# Small Side Chains, Few Charges: Designing an Antibody Against a Lipoyl-Binding Domain

What do you put against a surface that offers so little to hold? Our target is a lipoyl-binding domain-containing protein from Alphaproteobacteria, and the sequence shown may be one domain of it. The site is built largely from small or nonpolar residues: glycines, alanines, valines, a proline or two. Charge is scarce, so a binder cannot simply lean on salt bridges. It has to find shape, nonpolar contact and hydrogen bonds where it can.

The binder is an antibody Fv, with one heavy and one light variable domain. Everything here is computed, not measured: each complex is a predicted structure, and each ranking is judged from that model.

Target: MTPIVVPEGLWEDGEDAVLSSWLYGEGDAVAEGSVVAEVMVGKTSYEMTAPAAGSLRIAVSEEAEVAGGTVIGHIA

Starting design, heavy then light: VH: EVQLVESGGGLVQPGGSLRLSCAASGFTLSDYDMDWVRQAPGKGLEWVADVVRGGGLEIYNQRFKGRFTLSVDRSKNTLYLQMNSLRAEDTAVYYCARSDDSEPGLIYWGQGTLVTVSS VL: DIQMTQSPSSLSASVGDRVTITCKASQDILDFLAWYQQKPGKAPKLLIYSATSLETGVPSRFSGSGSGTDFTLTISSLQPEDFATYYCQQLLTIPFTFGQGTKVEIK

Computed backbone of the complex, before any changes:
Amino acid sequence: MTPIVVPEGLWEDGEDAVLSSWLYGEGDAVAEGSVVAEVMVGKTSYEMTAPAAGSLRIAVSEEAEVAGGTVIGHIA
Amino acid sequence: EVQLVESGGGLVQPGGSLRLSCAASGFTLSDYDMDWVRQAPGKGLEWVADVVRGGGLEIYNQRFKGRFTLSVDRSKNTLYLQMNSLRAEDTAVYYCARSDDSEPGLIYWGQGTLVTVSS
Amino acid sequence: DIQMTQSPSSLSASVGDRVTITCKASQDILDFLAWYQQKPGKAPKLLIYSATSLETGVPSRFSGSGSGTDFTLTISSLQPEDFATYYCQQLLTIPFTFGQGTKVEIK
Repeated sequence: MTPIVVPEGLWEDGEDAVLSSWLYGEGDAVAEGSVVAEVMVGKTSYEMTAPAAGSLRIAVSEEAEVAGGTVIGHIA
Repeated sequence: EVQLVESGGGLVQPGGSLRLSCAASGFTLSDYDMDWVRQAPGKGLEWVADVVRGGGLEIYNQRFKGRFTLSVDRSKNTLYLQMNSLRAEDTAVYYCARSDDSEPGLIYWGQGTLVTVSS
Repeated sequence: DIQMTQSPSSLSASVGDRVTITCKASQDILDFLAWYQQKPGKAPKLLIYSATSLETGVPSRFSGSGSGTDFTLTISSLQPEDFATYYCQQLLTIPFTFGQGTKVEIK
């Protein structure tokens, strides 16, 4: 099972970052490289992609605060 | 046959460094998530770090970040754990392990390599 | 960090006994839980993944149940080869913490 990790260095440390939406649901099949979630920092949206093909397992709910290095879900 | 073989353990003084190796055979190492897990003598298991498949991302137990570093040599199909600034509490058997595509747990384990940090 | 607390720390049982081991998480981990068996001098062996799913090749006398914070590993009829230490592990978020272990000994 492969973790989906928010990349380090996309925004400055200390900025408020929120997982704004999941584009797939728990258990949904996703392909490698599919955009599965969006993270909002101020007015900027960053796309989170699946590192592998498989079934999505959600670890962080929408509206939760995140940072670089946060595991937001898994591909099973 | 999937096999993992750890090496590079031994006796080292506090403050010293060691590099552990995990040689993989029967599969391409970068196709799977790879982990290091340690176990102090007579104690339980402790997760150390993971290299996410594809080899571009390393995640660490924060208590080891800054002292322990993962790297992969794709030409040798080998995962490394560089351990610096070693302390007595780092004395443990170090296992490398692999997950599978469809299962969240660690299915394949090496035999472990013993690191002893002592004066 | 998510704390994983196993109960009991050790137990003694006879061949044929039903054995239950519990694992409690300090916060909700959904079903992101694995169970391992470890014999002295050997690496751990995966038994159960996703709280309830039996790993291929593991005898059907092993089963896992629970979700959220309370999980149970059950051995329906203990066999001589089942005397070992058992660990749970949460796999929801880093660090992927293990329980302290439960040692199952022959009575």

Numbering runs sequentially along each chain. The site combines strand residues, such as T2, V5 and H74, with loop residues, such as M1, A59 and G69. For the starting design, the model gives no placement we can trust, so its contacts are unknown. Each variant below is built on the best design so far.

## 1. Heavy D33Y

The first variant makes one replacement, heavy D33Y, in the first heavy-chain loop, CDR-H1. It ranks worse than the starting design, which stays the best so far. Aspartate is small and negatively charged; tyrosine is large, aromatic and neutral. Losing the charge may matter, but neither model places this residue reliably, so no contact can confirm that.

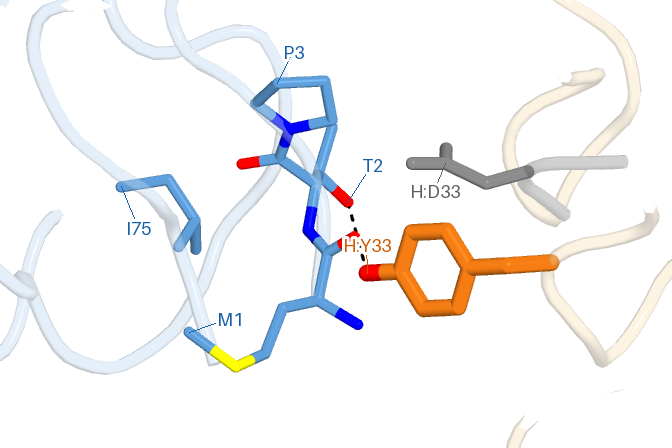
Heavy D33Y in close-up, with the old side chain gray, the new one orange, and target residues M1, T2, P3 and I75 blue. Each close-up shows one of several predicted models, with close polar atoms joined by dashes; the text follows the consensus of the predictions, so the two can differ.

## 2. Light I94Q

Here the replacement is light I94Q, in CDR-L3, the third light-chain loop. The variant is a poorer predicted binder than the best design so far, and we set it aside. A nonpolar side chain gives way to a polar one of similar length. On a largely nonpolar site that could be a cost, though the pose is again too uncertain to show what either residue meets.

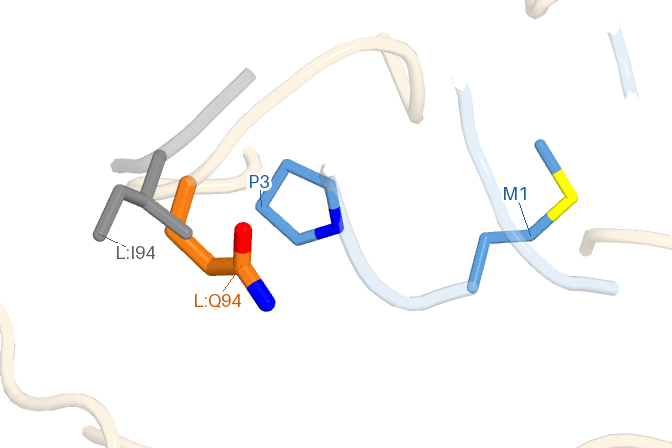
Light I94Q near target residues M1 and P3, with the old binder laid onto the new pose.

## 3. Light L30F, D31Y and L91V

Three light-chain replacements arrive together: L30F and D31Y in CDR-L1, and L91V in CDR-L3. The result ranks worse, so the starting design is still the one to build on. Two positions gain aromatic rings, while the third trades one nonpolar side chain for a smaller one. With three changes at once and no dependable contacts before or after, the cause stays open.

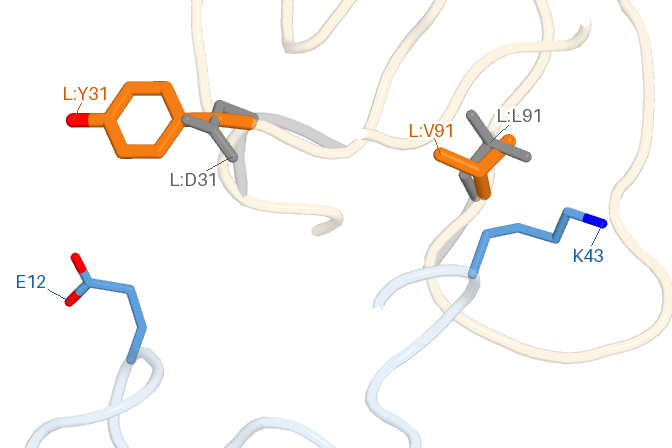
Light L91V and D31Y with target residues E12 and K43, the old binder laid onto the new pose.

## 4. Light L92M and F96S

This variant carries two CDR-L3 replacements, light L92M and F96S. Again the ranking drops, and neither change is kept. Leucine to methionine is mild, nonpolar for nonpolar. Phenylalanine to serine is drastic, removing an aromatic ring and leaving a small polar group, so it is the likelier culprit. That is only an inference: the two were not separated, and the modelled contacts are not reliable.

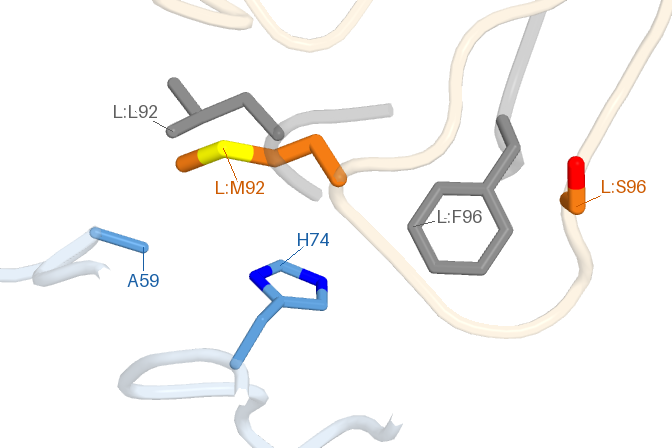
Light L92M and F96S, drawn with target residues A59 and H74.

## 5. Heavy L57Q

Now a single heavy-chain replacement, L57Q, in CDR-H2. It ranks better and becomes the best design so far. The leucine had no trustworthy contact; the glutamine rests against the target's V5 in a pose the model can now support. Why glutamine should help is not obvious, since leucine could also sit well against a valine. The contact describes the change without explaining it.

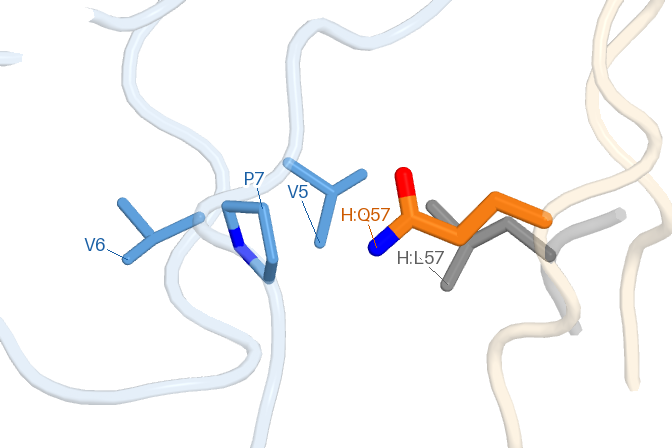
Heavy L57Q beside target residues V5, V6 and P7.

## 6. Heavy S102Y, light L91Y and L92M

Three replacements span both chains: S102Y in heavy CDR-H3, with L91Y and L92M in light CDR-L3. Together they make a far better predicted binder, and all three are carried forward.

The whole pose shifts. Before, the backbones of light L91 and L92 both hydrogen-bonded to H74, and L92 also lay against A59. Afterwards M92 pairs backbone to backbone with V71, while Y91 only grazes V71 and heavy Y102 has slight contact with M1. Elsewhere, heavy V52 moves from P3 to T2, the side chain of heavy R53 hydrogen-bonds to the backbone of A53, and light L30 settles on A59. Heavy Q57 and I59 give up their contacts with V5.

The gain probably belongs to the new placement as a whole; no single replacement can claim it.

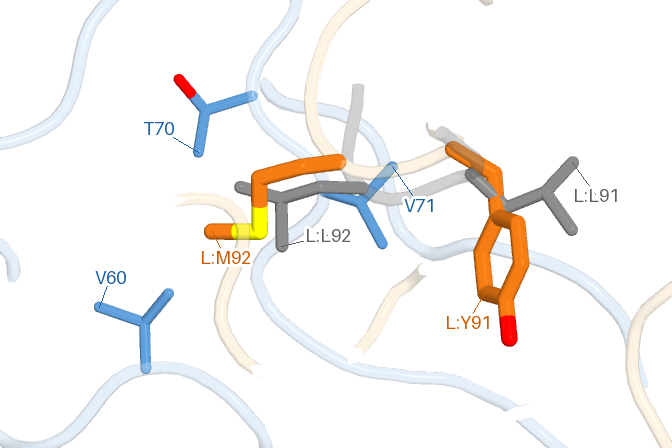
Light L92M and L91Y with target residues V60, T70 and V71, the old binder laid onto the new pose.

## 7. Heavy R53I and Y102L

Two heavy-chain replacements are paired here, R53I in CDR-H2 and Y102L in CDR-H3. The variant ranks far worse, and the best design so far is unchanged. R53 had lain against A52 while its side chain hydrogen-bonded to the backbone of A53. I53 touches T2, P51 and A52 but cannot make that bond, which may be part of the loss.

L102, for its part, gains contact with A76 and a backbone pairing with M1, as the pairing from heavy D100 disappears. The pose moves too, so the contacts alone do not account for so large a drop.

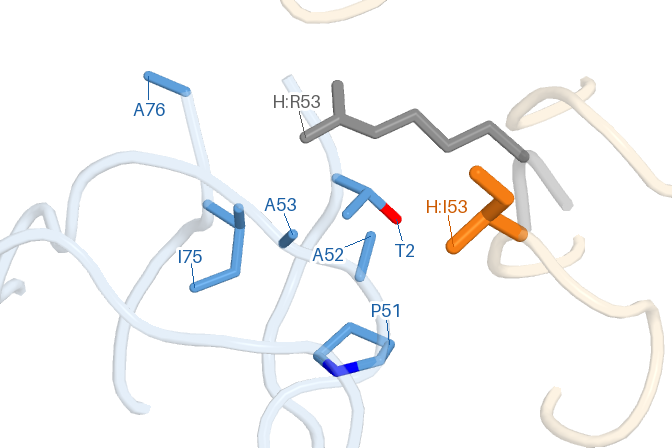
Heavy R53I with target residues T2, P51, A52, A53, I75 and A76.

## 8. Heavy D101L and light T93K

One replacement falls in each chain's third loop: heavy D101L and light T93K. This variant ranks better, and both changes stay. Heavy D101 had only slight contact with M1 and A76; L101 touches them just as lightly and adds I75. Light T93 grazed G69 and T70, whereas K93 lies firmly along both. Heavy Y102 also settles against A76.

Lysine's longer side chain plausibly covers more of the glycine-rich loop, and leucine suits its nonpolar neighbours better than aspartate does. How the two share the gain is unknown.

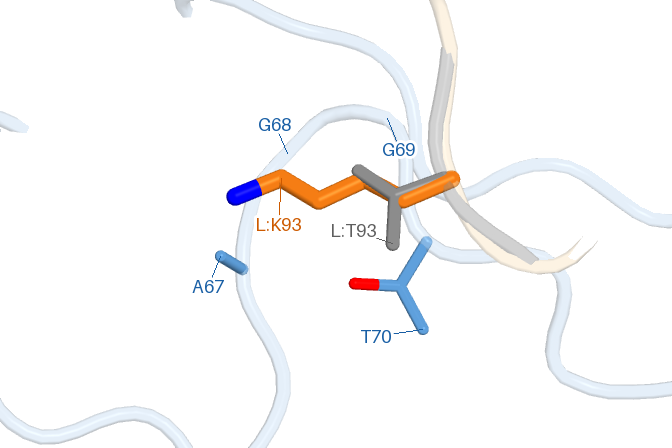
Light T93K over target residues A67, G68, G69 and T70.

## 9. Heavy D100S and light Y91H

The next pair is heavy D100S, in CDR-H3, and light Y91H, in CDR-L3. It ranks worse than the best design so far and goes no further. At heavy 100 the backbone pairing with M1 survives the change. Light Y91 touched V71 and H74 lightly; H91 keeps only the first.

The clearer losses are nearby: heavy Y102 leaves A76, and heavy E103 loses its backbone bond with M1. Perhaps the heavy loop is less well settled, but the pair leaves the cause unassigned.

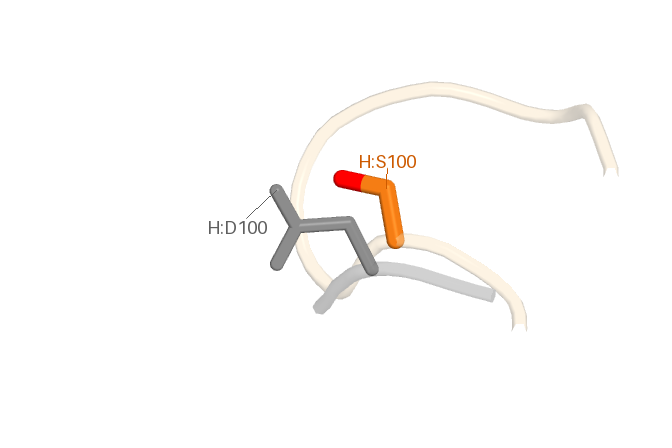
Heavy D100S, with no target residue close enough to be drawn.

## 10. Heavy D33S

We return to CDR-H1 with a single replacement, heavy D33S. The variant is a far poorer predicted binder, so D33 stays. In the best design so far, D33 both hydrogen-bonds to T2 and lies against it. With serine, the model no longer offers a dependable pose.

Serine is polar but smaller and uncharged, so it probably cannot replace what aspartate does at T2. Because this change stands alone, the drop can be assigned to it.

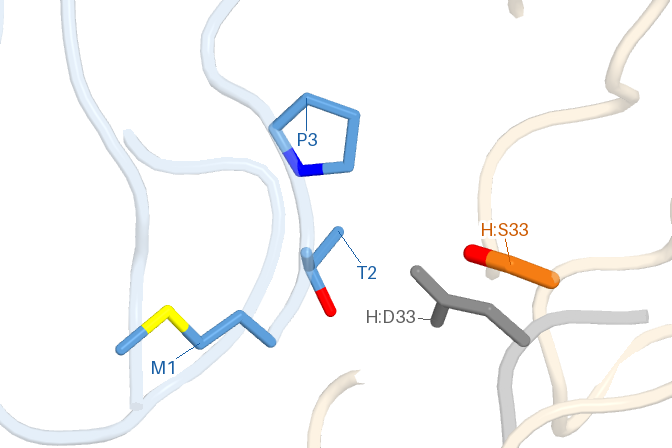
Heavy D33S near target residues M1, T2 and P3.

## 11. Heavy L101Y and light Y91N

Both third loops change again, through heavy L101Y and light Y91N. The ranking falls a long way, and the best design so far holds. L101 had made light contact with M1, I75 and A76. Y101 instead pairs with M1 through its backbone, a gain on paper. Yet heavy Y102 loses A76, heavy P104 loses M1, and light N91 no longer reaches H74.

The bulkier tyrosine may disturb its neighbours in the heavy loop, though the light-chain change could contribute.

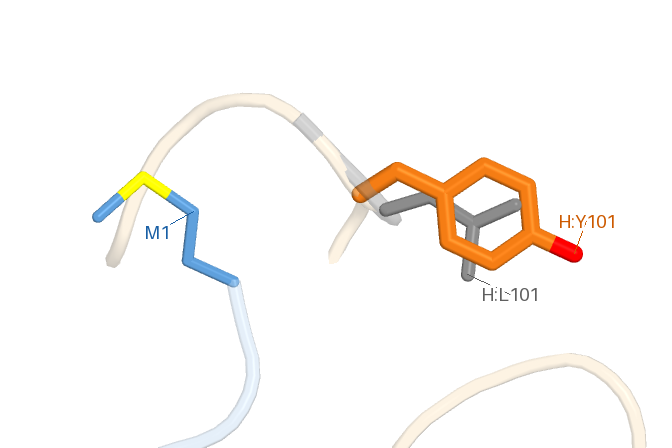
Heavy L101Y beside target residue M1.

## 12. Light I94V

A single light-chain replacement, I94V, revisits CDR-L3. It ranks about the same as the best design so far, and isoleucine is retained. I94 touches V5, E8 and G69, and its backbone pairs with that of G69. Valine keeps the pairing and the G69 contact but loses the other two. Both side chains are nonpolar and differ little in size, which may be why the model is nearly indifferent.

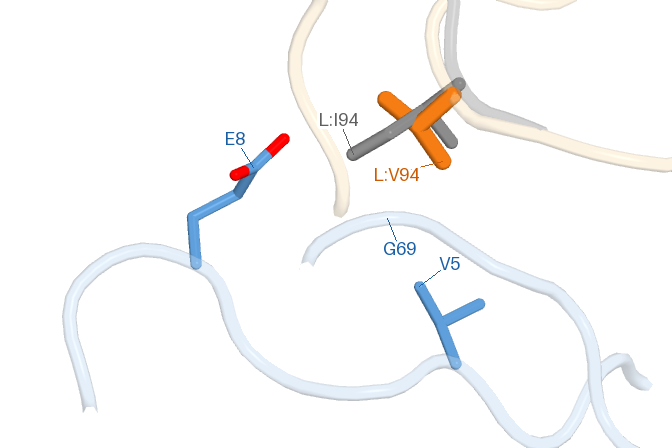
Light I94V with target residues V5, E8 and G69.

## 13. Light M92I

Again one replacement in CDR-L3, this time light M92I. It ranks far worse, and M92 remains. The backbone pairing with V71 is present in both models, so that bond cannot explain the difference. What disappears is the contact between light L30 and A59. Methionine is more flexible than isoleucine and may fit this crowded spot more easily, but the listed contacts explain only part of so large a fall.

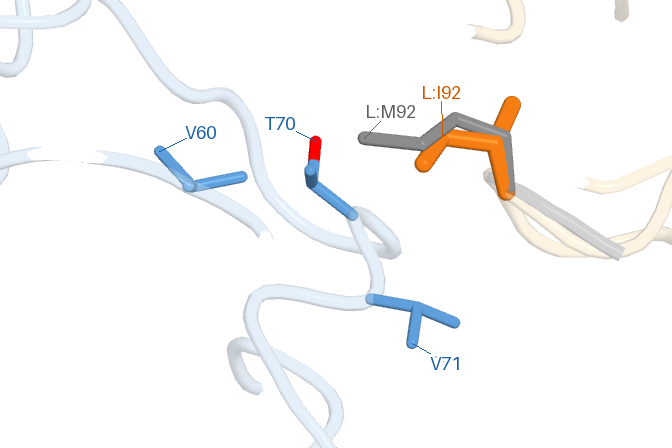
Light M92I with target residues V60, T70 and V71.

## 14. Heavy R53F and Y102G

This variant combines heavy R53F in CDR-H2 with heavy Y102G in CDR-H3. It is a far poorer predicted binder and is dropped. R53 hydrogen-bonds to T2 and to the backbone of A53, and rests on A52; Y102 covers A76. Once both are replaced, no reliable placement remains.

Phenylalanine cannot supply arginine's side-chain hydrogen bonds, and glycine has no side chain to cover an alanine. Either loss could hurt, and the pair does not tell us which weighs more.

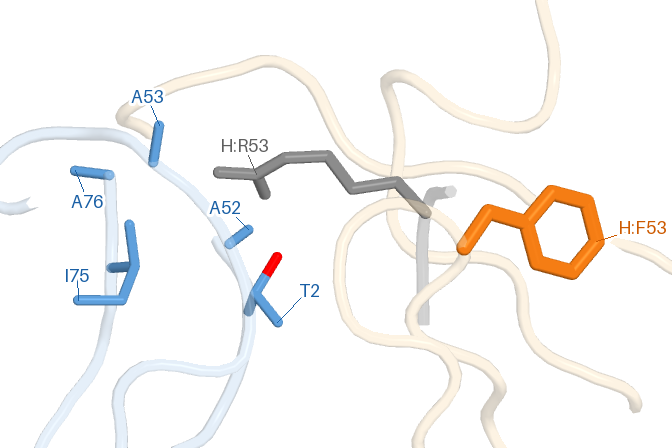
Heavy R53F with target residues T2, A52, A53, I75 and A76.

## 15. Heavy L101I, Y102V and P104Y

Three replacements sit close together in CDR-H3: heavy L101I, Y102V and P104Y. The variant ranks far worse, leaving the best design so far in place. I101 gains a backbone pairing with M1, and Y104 still lies against M1 as P104 did. V102, however, gives up A76 for glancing contact with M1 and R57, and heavy E103 loses its backbone bond with M1.

Valine is smaller than tyrosine and lacks its ring, a plausible weakness, but three linked changes cannot be untangled.

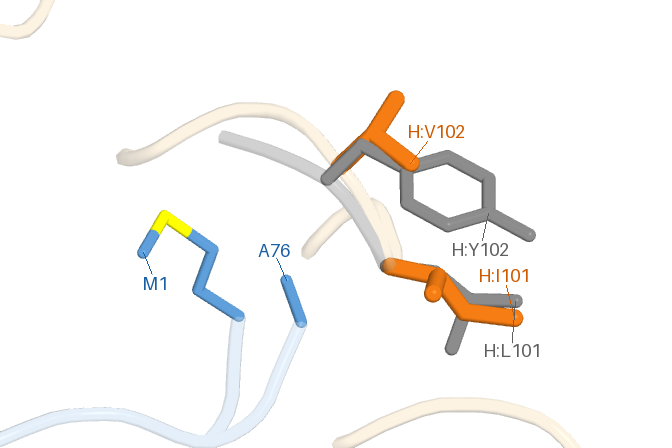
Heavy L101I and Y102V with target residues M1 and A76.

## 16. Light F32A and F96D

Two light-chain phenylalanines are replaced, F32A in CDR-L1 and F96D in CDR-L3. The ranking is far worse, and both phenylalanines stay. F32 lies across A59, V71 and H74, and F96 meets V71. In the variant the pose is no longer dependable. Alanine is too small to cover three residues, and aspartate places a charge beside a valine; the damage probably comes from losing that aromatic, nonpolar surface, in unknown shares.

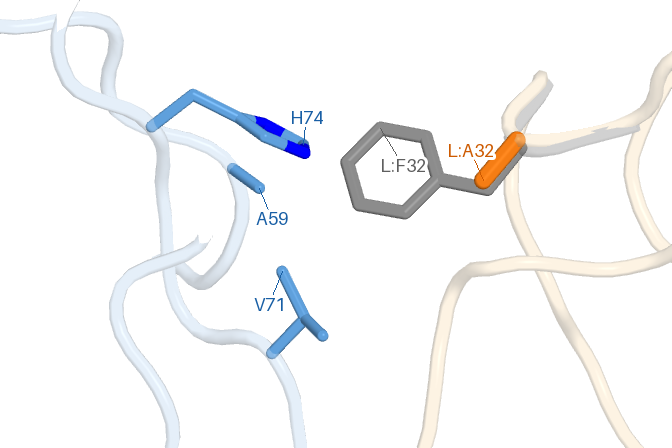
Light F32A with target residues A59, V71 and H74, the variant laid onto the earlier design's pose.

## 17. Heavy I59Y, light Y91K and F96H

This variant brings heavy I59Y, in CDR-H2, together with light Y91K and F96H, in CDR-L3. It ranks far worse than the best design so far and is not kept. Heavy I59 makes slight contact with P3 and V5, light Y91 does the same with V71 and H74, and light F96 rests more firmly on V71. None of these can be traced reliably afterwards. Histidine is more polar than phenylalanine and may suit V71 less well, but the other two changes are equally open to suspicion.

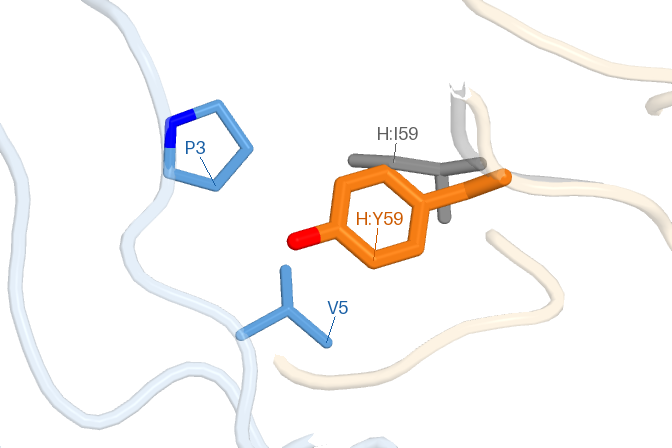
Heavy I59Y with target residues P3 and V5, the variant laid onto the earlier design's pose.

## What this target wants from a binder

The overall best is the design from variant 8. It carries heavy L57Q, D101L and S102Y with light L91Y, L92M and T93K, and it ranks far better than the start.

Overall best design, heavy then light: VH: EVQLVESGGGLVQPGGSLRLSCAASGFTLSDYDMDWVRQAPGKGLEWVADVVRGGGQEIYNQRFKGRFTLSVDRSKNTLYLQMNSLRAEDTAVYYCARSDLYEPGLIYWGQGTLVTVSS VL: DIQMTQSPSSLSASVGDRVTITCKASQDILDFLAWYQQKPGKAPKLLIYSATSLETGVPSRFSGSGSGTDFTLTISSLQPEDFATYYCQQYMKIPFTFGQGTKVEIK

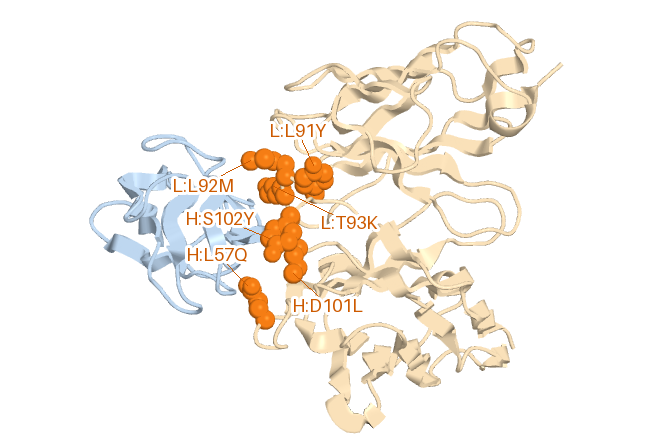
The whole final complex, with the target pale blue, the binder pale orange, and the side chains that differ from the start as orange spheres.

The predictions favor a binder that works both edges of this site. On the heavy side, keep aspartate at 33, where it meets T2; tyrosine and serine each rank worse alone. Arginine at 53 offers side-chain hydrogen bonds that isoleucine and phenylalanine cannot, although both were tested alongside changes at 102. Tyrosine at 102 covers A76, and leucine, glycine and valine all appear there only in variants that rank far worse, always with other changes. Next to it, leucine at 101 looks preferable to tyrosine or isoleucine, with the same caution. Around them, the heavy backbone at 100 and 103 holds M1, so changes that disturb this loop are risky.

On the light side, the predictions favor nonpolar and aromatic surface: phenylalanine at 32 and 96, over A59, V71 and H74. Small, polar or charged substitutes there all sit in losing combinations. Position 94 wants a nonpolar side chain, with isoleucine and valine nearly interchangeable and glutamine worse. Methionine at 92 is clearly favored over isoleucine in the final setting, and lysine at 93 suits the G69 and T70 loop, though its gain is shared with heavy D101L. Glutamine at heavy 57 helped early, but its V5 contact later vanished, so its present role is uncertain.

The broader lesson is to match nonpolar patches with nonpolar or aromatic side chains, save polar groups for places where they find a hydrogen bond, and remember that a backbone bond preserved in the model does not guarantee a good ranking. Whether any of these designs truly binds remains unknown.